# Edits to a nanobody designed against a helix-turn-helix protein

The target was a helix-turn-helix DNA-binding domain protein from Ruthgordonvirinae.

Target sequence: MIETATLRIDYDEVRKAMKRNGIRSVQTLADDWIGVSLSTLNRQLCGREAPTHAVIAGLVSRLGIRYDRLLVLHDDAVPPASSKKTRTVAA

Starting nanobody, numbered sequentially along the chain: QVQLVESGGGLVQPRGSLRLSCAASGFTSSIFLVSWYRQAPGKEREMVSTIYISGGFTNYSDSVKGRFTISRDNAKNTVYLHMNSLKPEDTAVYYCNAITRSSEPWGQGTQVTVSS

Predicted structure:
Amino acid sequence: MIETATLRIDYDEVRKAMKRNGIRSVQTLADDWIGVSLSTLNRQLCGREAPTHAVIAGLVSRLGIRYDRLLVLHDDAVPPASSKKTRTVAA
Amino acid sequence: QVQLVESGGGLVQPRGSLRLSCAASGFTSSIFLVSWYRQAPGKEREMVSTIYISGGFTNYSDSVKGRFTISRDNAKNTVYLHMNSLKPEDTAVYYCNAITRSSEPWGQGTQVTVSS
């Protein structure tokens, strides 16, 4: 049942976009491209916190990541299979 | 659950080198990043370096850039901090920390002492 699903960021897409834009650290992404603390960005990138509008908007508008590649739906009620990748929902 | 254990601390002379290890166990595939922190007596714990497991991005504090290198060995589930050109100011307890989707575990710490 997807009523417990959460929206998550596909970190692989963010990582690819950082490389395309010459962004060499996540600190620089947080500070100069999005305008949030590193800890806030880290928690959203790994899925500990839901992505905020500010982070989504920055990633889409500043790094040019398409919404449909950036955002994934994850069903927290049913644990993901013991796959080693997070791509299954967002990829 | 993820558990972290540091090792490799000790007494070292100025301008010497030391390698710290942070061995991870448990659900290690869930680890998003690993950071080294340090805490000197009477001071607050401070970030030293971070490595992101996927893609290999790293961060360094200004105080250690050019002297310390963070790296990892996926086969051993271990992150290393290679410390070169050590100074008495680097004397501290060094802790590793991880961020996973569900937790932010800490290791117990390892003492590094650089003689003055």

All structures and binding effects were predicted by computer, and none was measured.

(1) The first mutant combined Phe32Tyr in CDR1 with Ser54Glu in CDR2. Binder Phe32 lay against target Tyr11, Leu45 and Cys46, while Ser54 only grazed target Tyr11, Asp12 and Arg15. Set against the starting design, the mutant was predicted to be a roughly equivalent binder, and it was not kept. The pose shifted: Tyr32 met target Cys46, Gly47, Arg48 and Pro80, and Glu54 formed a salt bridge with target Arg8. Contacts were both gained and lost elsewhere, and these changes may have cancelled out.

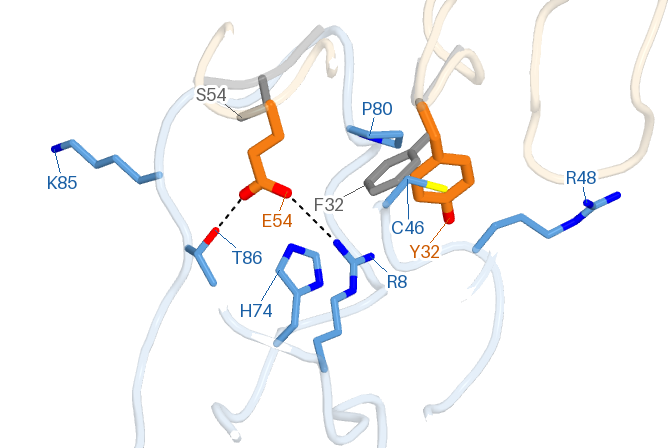
Phe32Tyr and Ser54Glu, with the old binder laid onto the new pose, old side chains in gray, new ones in orange and target residues, including Arg8, Cys46, Arg48 and Pro80, in blue. Here and below, any dashes link polar atoms that lie close in one sampled model; the discussion ignores those that don't recur across predictions.

(2) Tyr52Arg changed a CDR2 residue that rested on target Val26 and Asn42 and hydrogen-bonded to the latter. Of the two, the starting design was by far the better predicted binder. The mutant could not be placed on the target with confidence. A flexible, charged chain was probably a poor substitute for a ring offering both a flat surface and a well-placed hydroxyl.

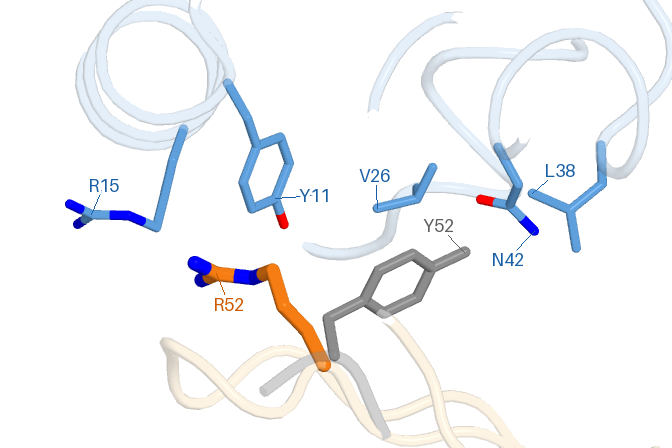
Tyr52Arg laid onto the earlier pose, with target Tyr11, Arg15, Val26, Leu38 and Asn42.

(3) Asn59Asp altered a CDR2 residue in only faint contact with target Ser25, Val26, Gln27 and Leu38. The mutant appeared, in prediction, to bind more strongly than the starting design, and it became the best design so far. Asp59 hydrogen-bonded to target Ser25 and to the backbone of Val26 and Gln27, and also leaned on Gln27. These residues lie where a helix begins, and the free backbone NH groups there probably suited a carboxylate better than a neutral amide.

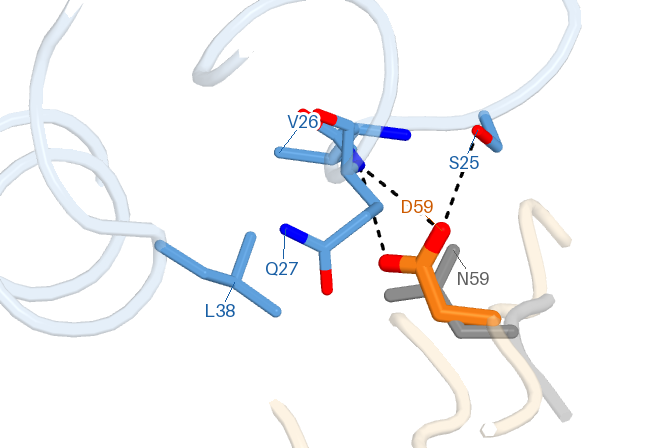
Asn59Asp with target Ser25, Val26, Gln27 and Leu38.

(4) Ile99Ala shortened a CDR3 side chain that just reached target Asn42, Cys46 and Arg48. The edit was predicted to disfavor binding relative to the best design so far and was dropped. Ala99 made no consistent contact, and binder Glu104 lost its packing and salt bridge with target Arg43. Bulk at position 99 may therefore have supported the neighboring charge pair.

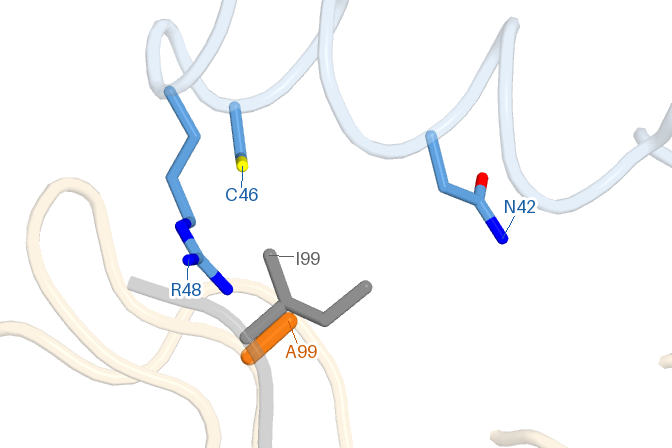
Ile99Ala with target Asn42, Cys46 and Arg48.

(5) Tyr52Phe and Asp59Ser were made together, at the residues that hydrogen-bonded to target Asn42 and to the target's Ser25–Gln27 stretch, respectively. The pair greatly impaired predicted binding and was discarded. No reliable pose emerged. Phenylalanine lacks the tyrosine hydroxyl, and serine lacks the charge and reach of aspartate, so either edit or both could have been responsible.

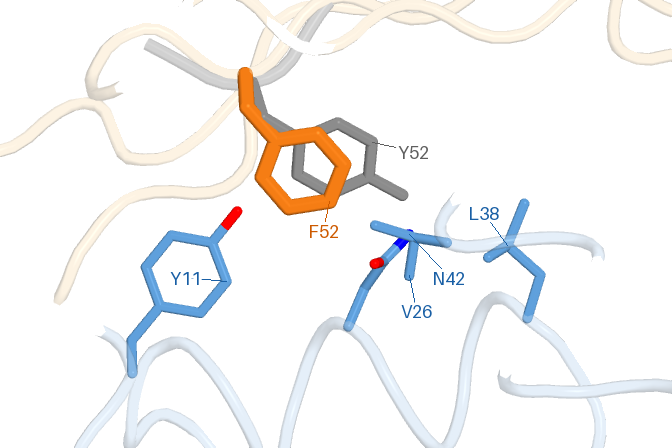
Tyr52Phe laid onto the earlier pose, with target Tyr11, Val26, Leu38 and Asn42.

(6) Leu33Val in CDR1 was paired with Arg101His in CDR3. Leu33 touched target Asn42, while Arg101 lay against target Gly47 and the like-charged Arg8 and made a backbone hydrogen bond with target Arg48. Set against the best design so far, the mutant was a far weaker predicted binder. Val33 still touched target Asn42, but His101 only skimmed the target and lacked the hydrogen bond. The contacts pointed to position 101, although the edits were not separated.

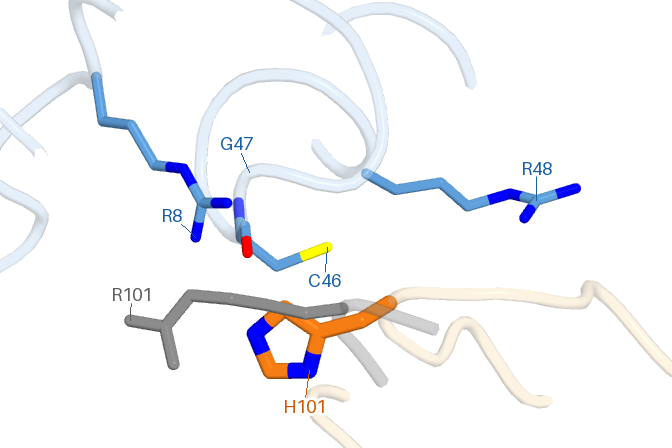
Arg101His with target Arg8, Cys46, Gly47 and Arg48.

(7) Arg101Tyr, made alone, replaced the same arginine beside target Arg8, Gly47 and Arg48. Between this mutant and the best design so far, the latter was the better predicted binder. Tyr101 rested on target Pro80 and gave up the earlier contacts. Arginine's fit along the target's Gly47–Arg48 loop apparently outweighed any repulsion from Arg8.

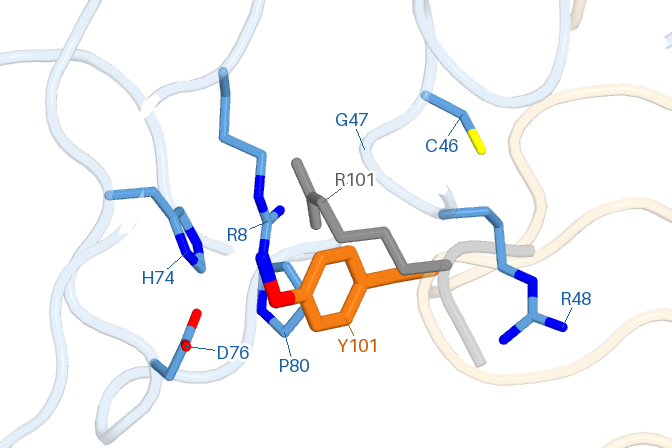
Arg101Tyr with target residues including Arg8, Gly47, Arg48 and Pro80.

(8) Tyr52Ile and Arg101Lys changed both the ring on target Val26 and Asn42 and the arginine on the target's Gly47–Arg48 loop. The prediction suggested that this mutant bound far less strongly than the best design so far. Its placement on the target was uncertain. Lysine preserved the positive charge, whereas isoleucine offered neither ring nor hydroxyl, making position 52 a plausible but unproven cause.

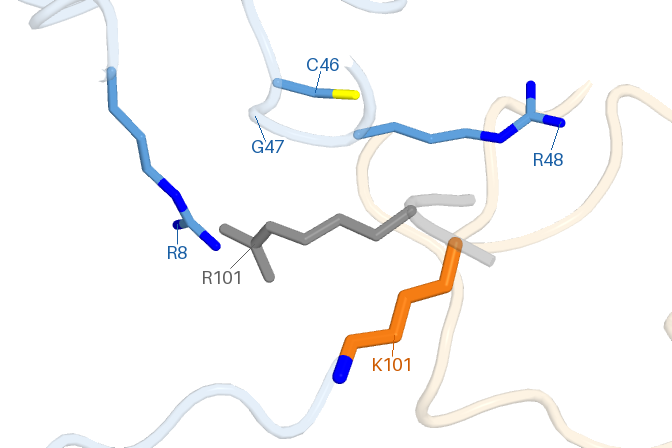
Arg101Lys with target Arg8, Cys46, Gly47 and Arg48.

(9) Phe57Ile replaced a CDR2 ring that lay against target Arg15, Met18, Lys19 and Arg24. The edit was predicted to favor binding and was carried forward with Asn59Asp. Ile57 kept the contacts with target Arg15 and Met18. Binder Tyr52 gained contact with target Tyr11, and Asp59 shifted its packing from target Gln27 to Ser25. The smaller hydrophobic side chain may have let CDR2 settle more comfortably, although the contacts did not clearly explain the gain.

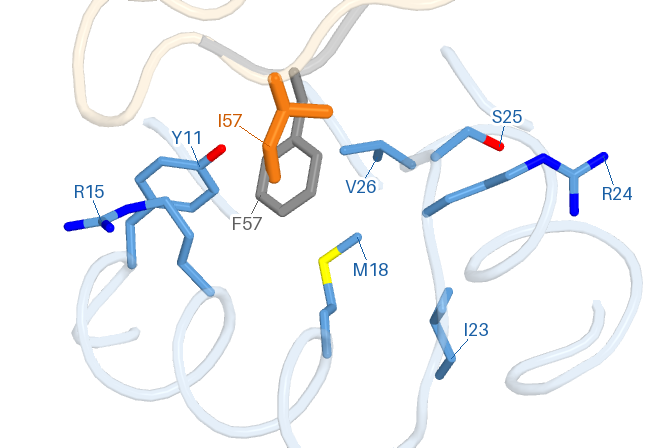
Phe57Ile with target residues including Arg15, Met18, Arg24 and Val26.

(10) Ser54Gln was combined with Ile99Leu. Ser54 by now rested on target Tyr11, while Ile99 still only grazed target Asn42, Cys46 and Arg48. The pair improved predicted binding, and both edits entered the best design so far. Gln54 stayed on target Tyr11 and added a hydrogen bond to Asp12, and Leu99 nestled against target Asn42, Arg43, Cys46 and Arg48. Binder Tyr52 lost its contact with target Tyr11. Glutamine's longer reach and leucine's different branching may both have helped, but neither was tested alone.

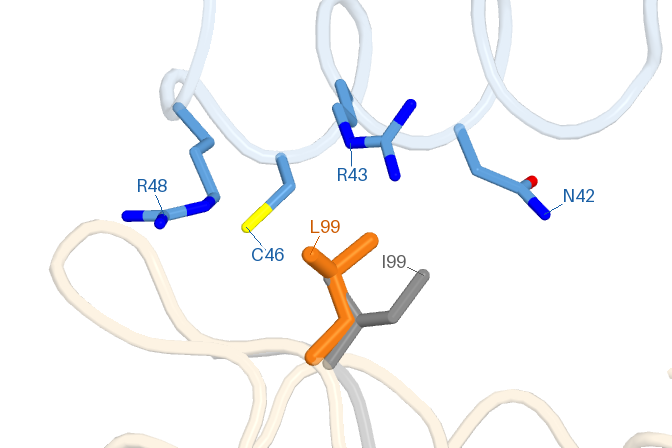
Ile99Leu with target Asn42, Arg43, Cys46 and Arg48.

(11) Ser103Thr added a methyl group to a CDR3 residue that scarcely reached target Arg48. Compared with the best design so far, the mutant was predicted to be about as good a binder, and it was not kept. Thr103 remained just as peripheral, so the methyl probably had little to pack against.

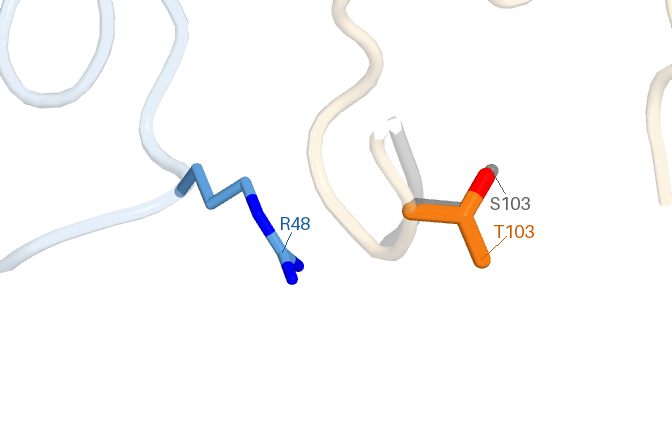
Ser103Thr with target Arg48.

(12) Gly55Ser in CDR2 accompanied Arg101Glu. Gly55 lightly brushed target Arg15, and Arg101 contacted target Arg8, Gly47 and Arg48. Of the two designs, the best design so far was computed to bind better. Ser55 hydrogen-bonded to target Tyr11 and lay against it and Arg15, while Glu101 formed a salt bridge with target Arg8. However, position 101 lost its hold on the target's Gly47–Arg48 loop, Gln54 left target Tyr11 and Ile57 left target Met18. These losses seemed to outweigh the new bonds, though each edit's share was unknown.

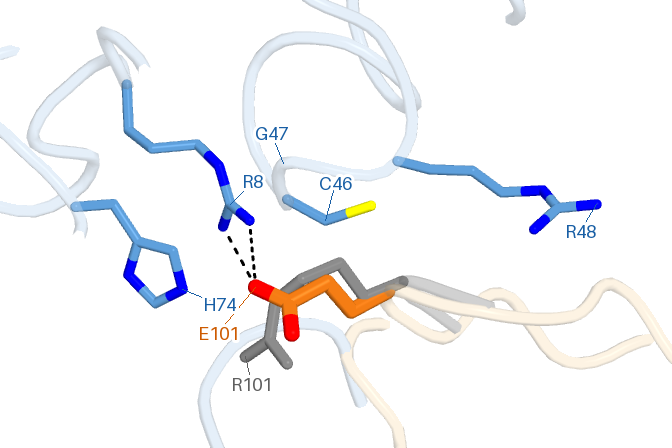
Arg101Glu with target Arg8, Cys46, Gly47, Arg48 and His74.

(13) Ser103Glu put a negative charge where serine had grazed target Arg48. The mutant seemed, as modelled, to bind about as strongly as the best design so far, which was retained. Glu103 formed no salt bridge with that arginine, perhaps because it was poorly oriented for one.

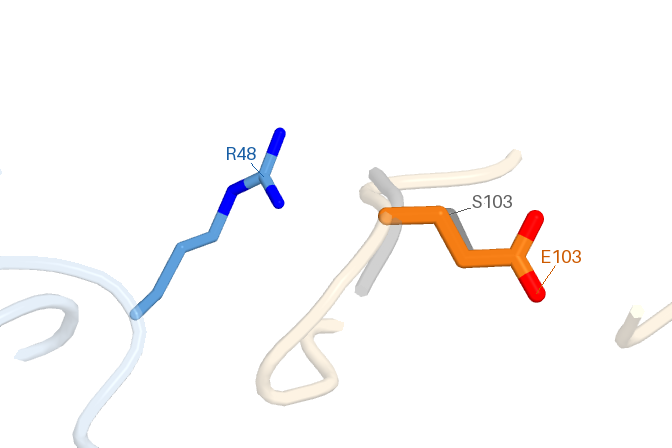
Ser103Glu with target Arg48.

(14) Ser103Arg placed a positive charge at the same position near target Arg48. The edit had an essentially neutral influence on predicted binding and was not adopted. Arg103 also made only marginal contact. Tolerance of both charges suggested that this side chain faced mostly solvent.

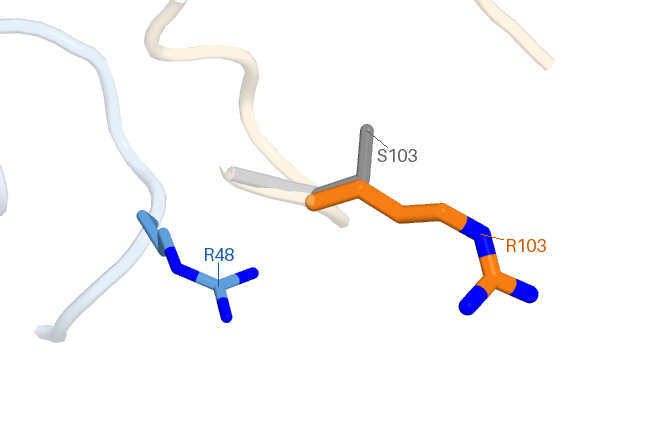
Ser103Arg with target Arg48.

(15) Ser102Thr changed a CDR3 residue that made a backbone hydrogen bond with target Arg48. The edit hardly moved predicted binding and was left out. Thr102 kept the bond, as might be expected of an interaction made through the main chain.

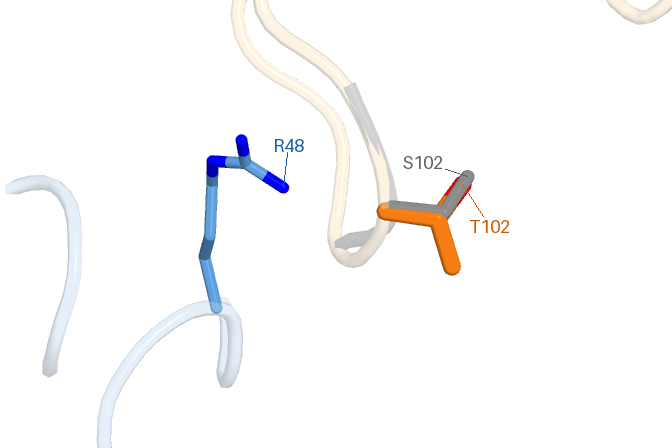
Ser102Thr with target Arg48.

(16) Ser102Ala removed the hydroxyl from the same partner of target Arg48. Set against the best design so far, the mutant was a comparable binder in prediction and was not kept. The backbone hydrogen bond again survived, suggesting that the hydroxyl contributed little.

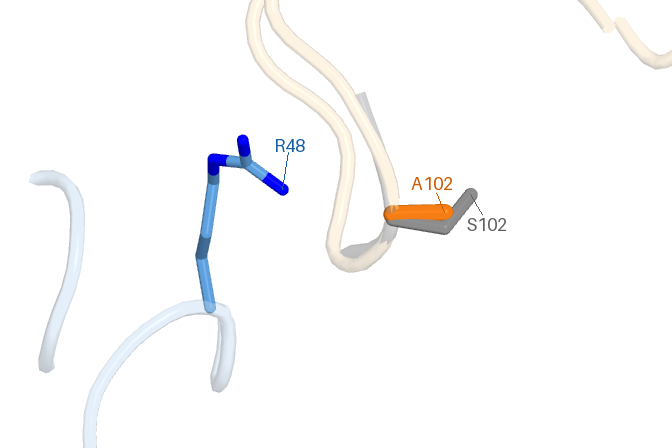
Ser102Ala with target Arg48.

(17) Tyr52Phe was combined with Arg101Ser, altering the tyrosine hydrogen-bonded to target Asn42 and the arginine beside target Arg8, Gly47 and Arg48. Of the two designs, the best design so far was much the better predicted binder. The mutant had no dependable pose. Losing the tyrosine hydroxyl and the long arginine chain may have loosened both CDR2 and CDR3, but the effects could not be separated.

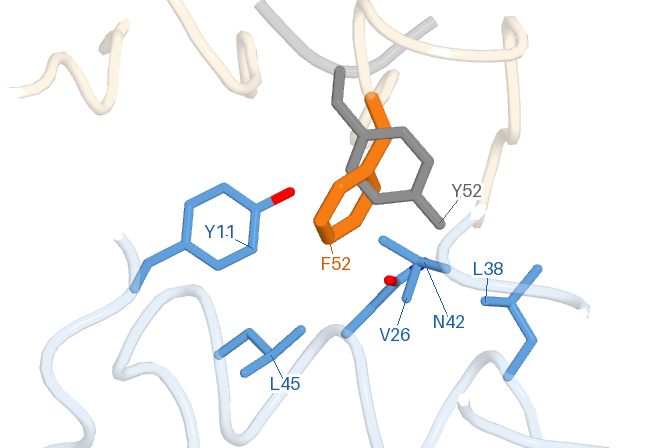
Tyr52Phe with target Tyr11, Val26, Leu38, Asn42 and Leu45.

The best design overall was mutant 10, which carried Ser54Gln, Phe57Ile, Asn59Asp and Ile99Leu. It was predicted to bind far better than the starting design, and its interface was modelled with confidence.

Final sequence: QVQLVESGGGLVQPRGSLRLSCAASGFTSSIFLVSWYRQAPGKEREMVSTIYIQGGITDYSDSVKGRFTISRDNAKNTVYLHMNSLKPEDTAVYYCNALTRSSEPWGQGTQVTVSS

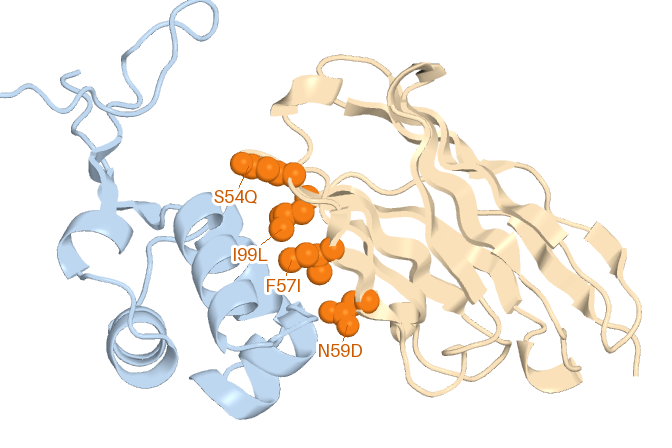
The final complex, with the target in pale blue, the binder in pale orange and the side chains that differ from the start as orange spheres.

Against this target, the predictions favored a CDR2 with tyrosine at position 52, resting on target Val26 and hydrogen-bonded to Asn42, and aspartate at 59, bonded to the target's Ser25–Gln27 stretch. They preferred isoleucine to phenylalanine at 57, against target Arg15 and Met18. Glutamine at 54, reaching target Asp12, and leucine at 99, among target Asn42, Arg43, Cys46 and Arg48, were favored as a pair. In CDR3, Arg101 held the target's Gly47–Arg48 loop, and Glu104, which was never edited, formed salt bridges with target Arg43 and Arg48. Binder Phe32 and Leu33 supplied further packing from CDR1. Position 102 bonded through its backbone and accepted other small side chains, while 103 tolerated either charge.

The predictions disfavored shrinking binder position 99 to alanine, and they disfavored every mutant that replaced Tyr52 or Arg101, although most of those carried a second edit. Adding acidic residues near target Arg8 or Arg48 brought no predicted gain in the mutants tried, even where a salt bridge formed.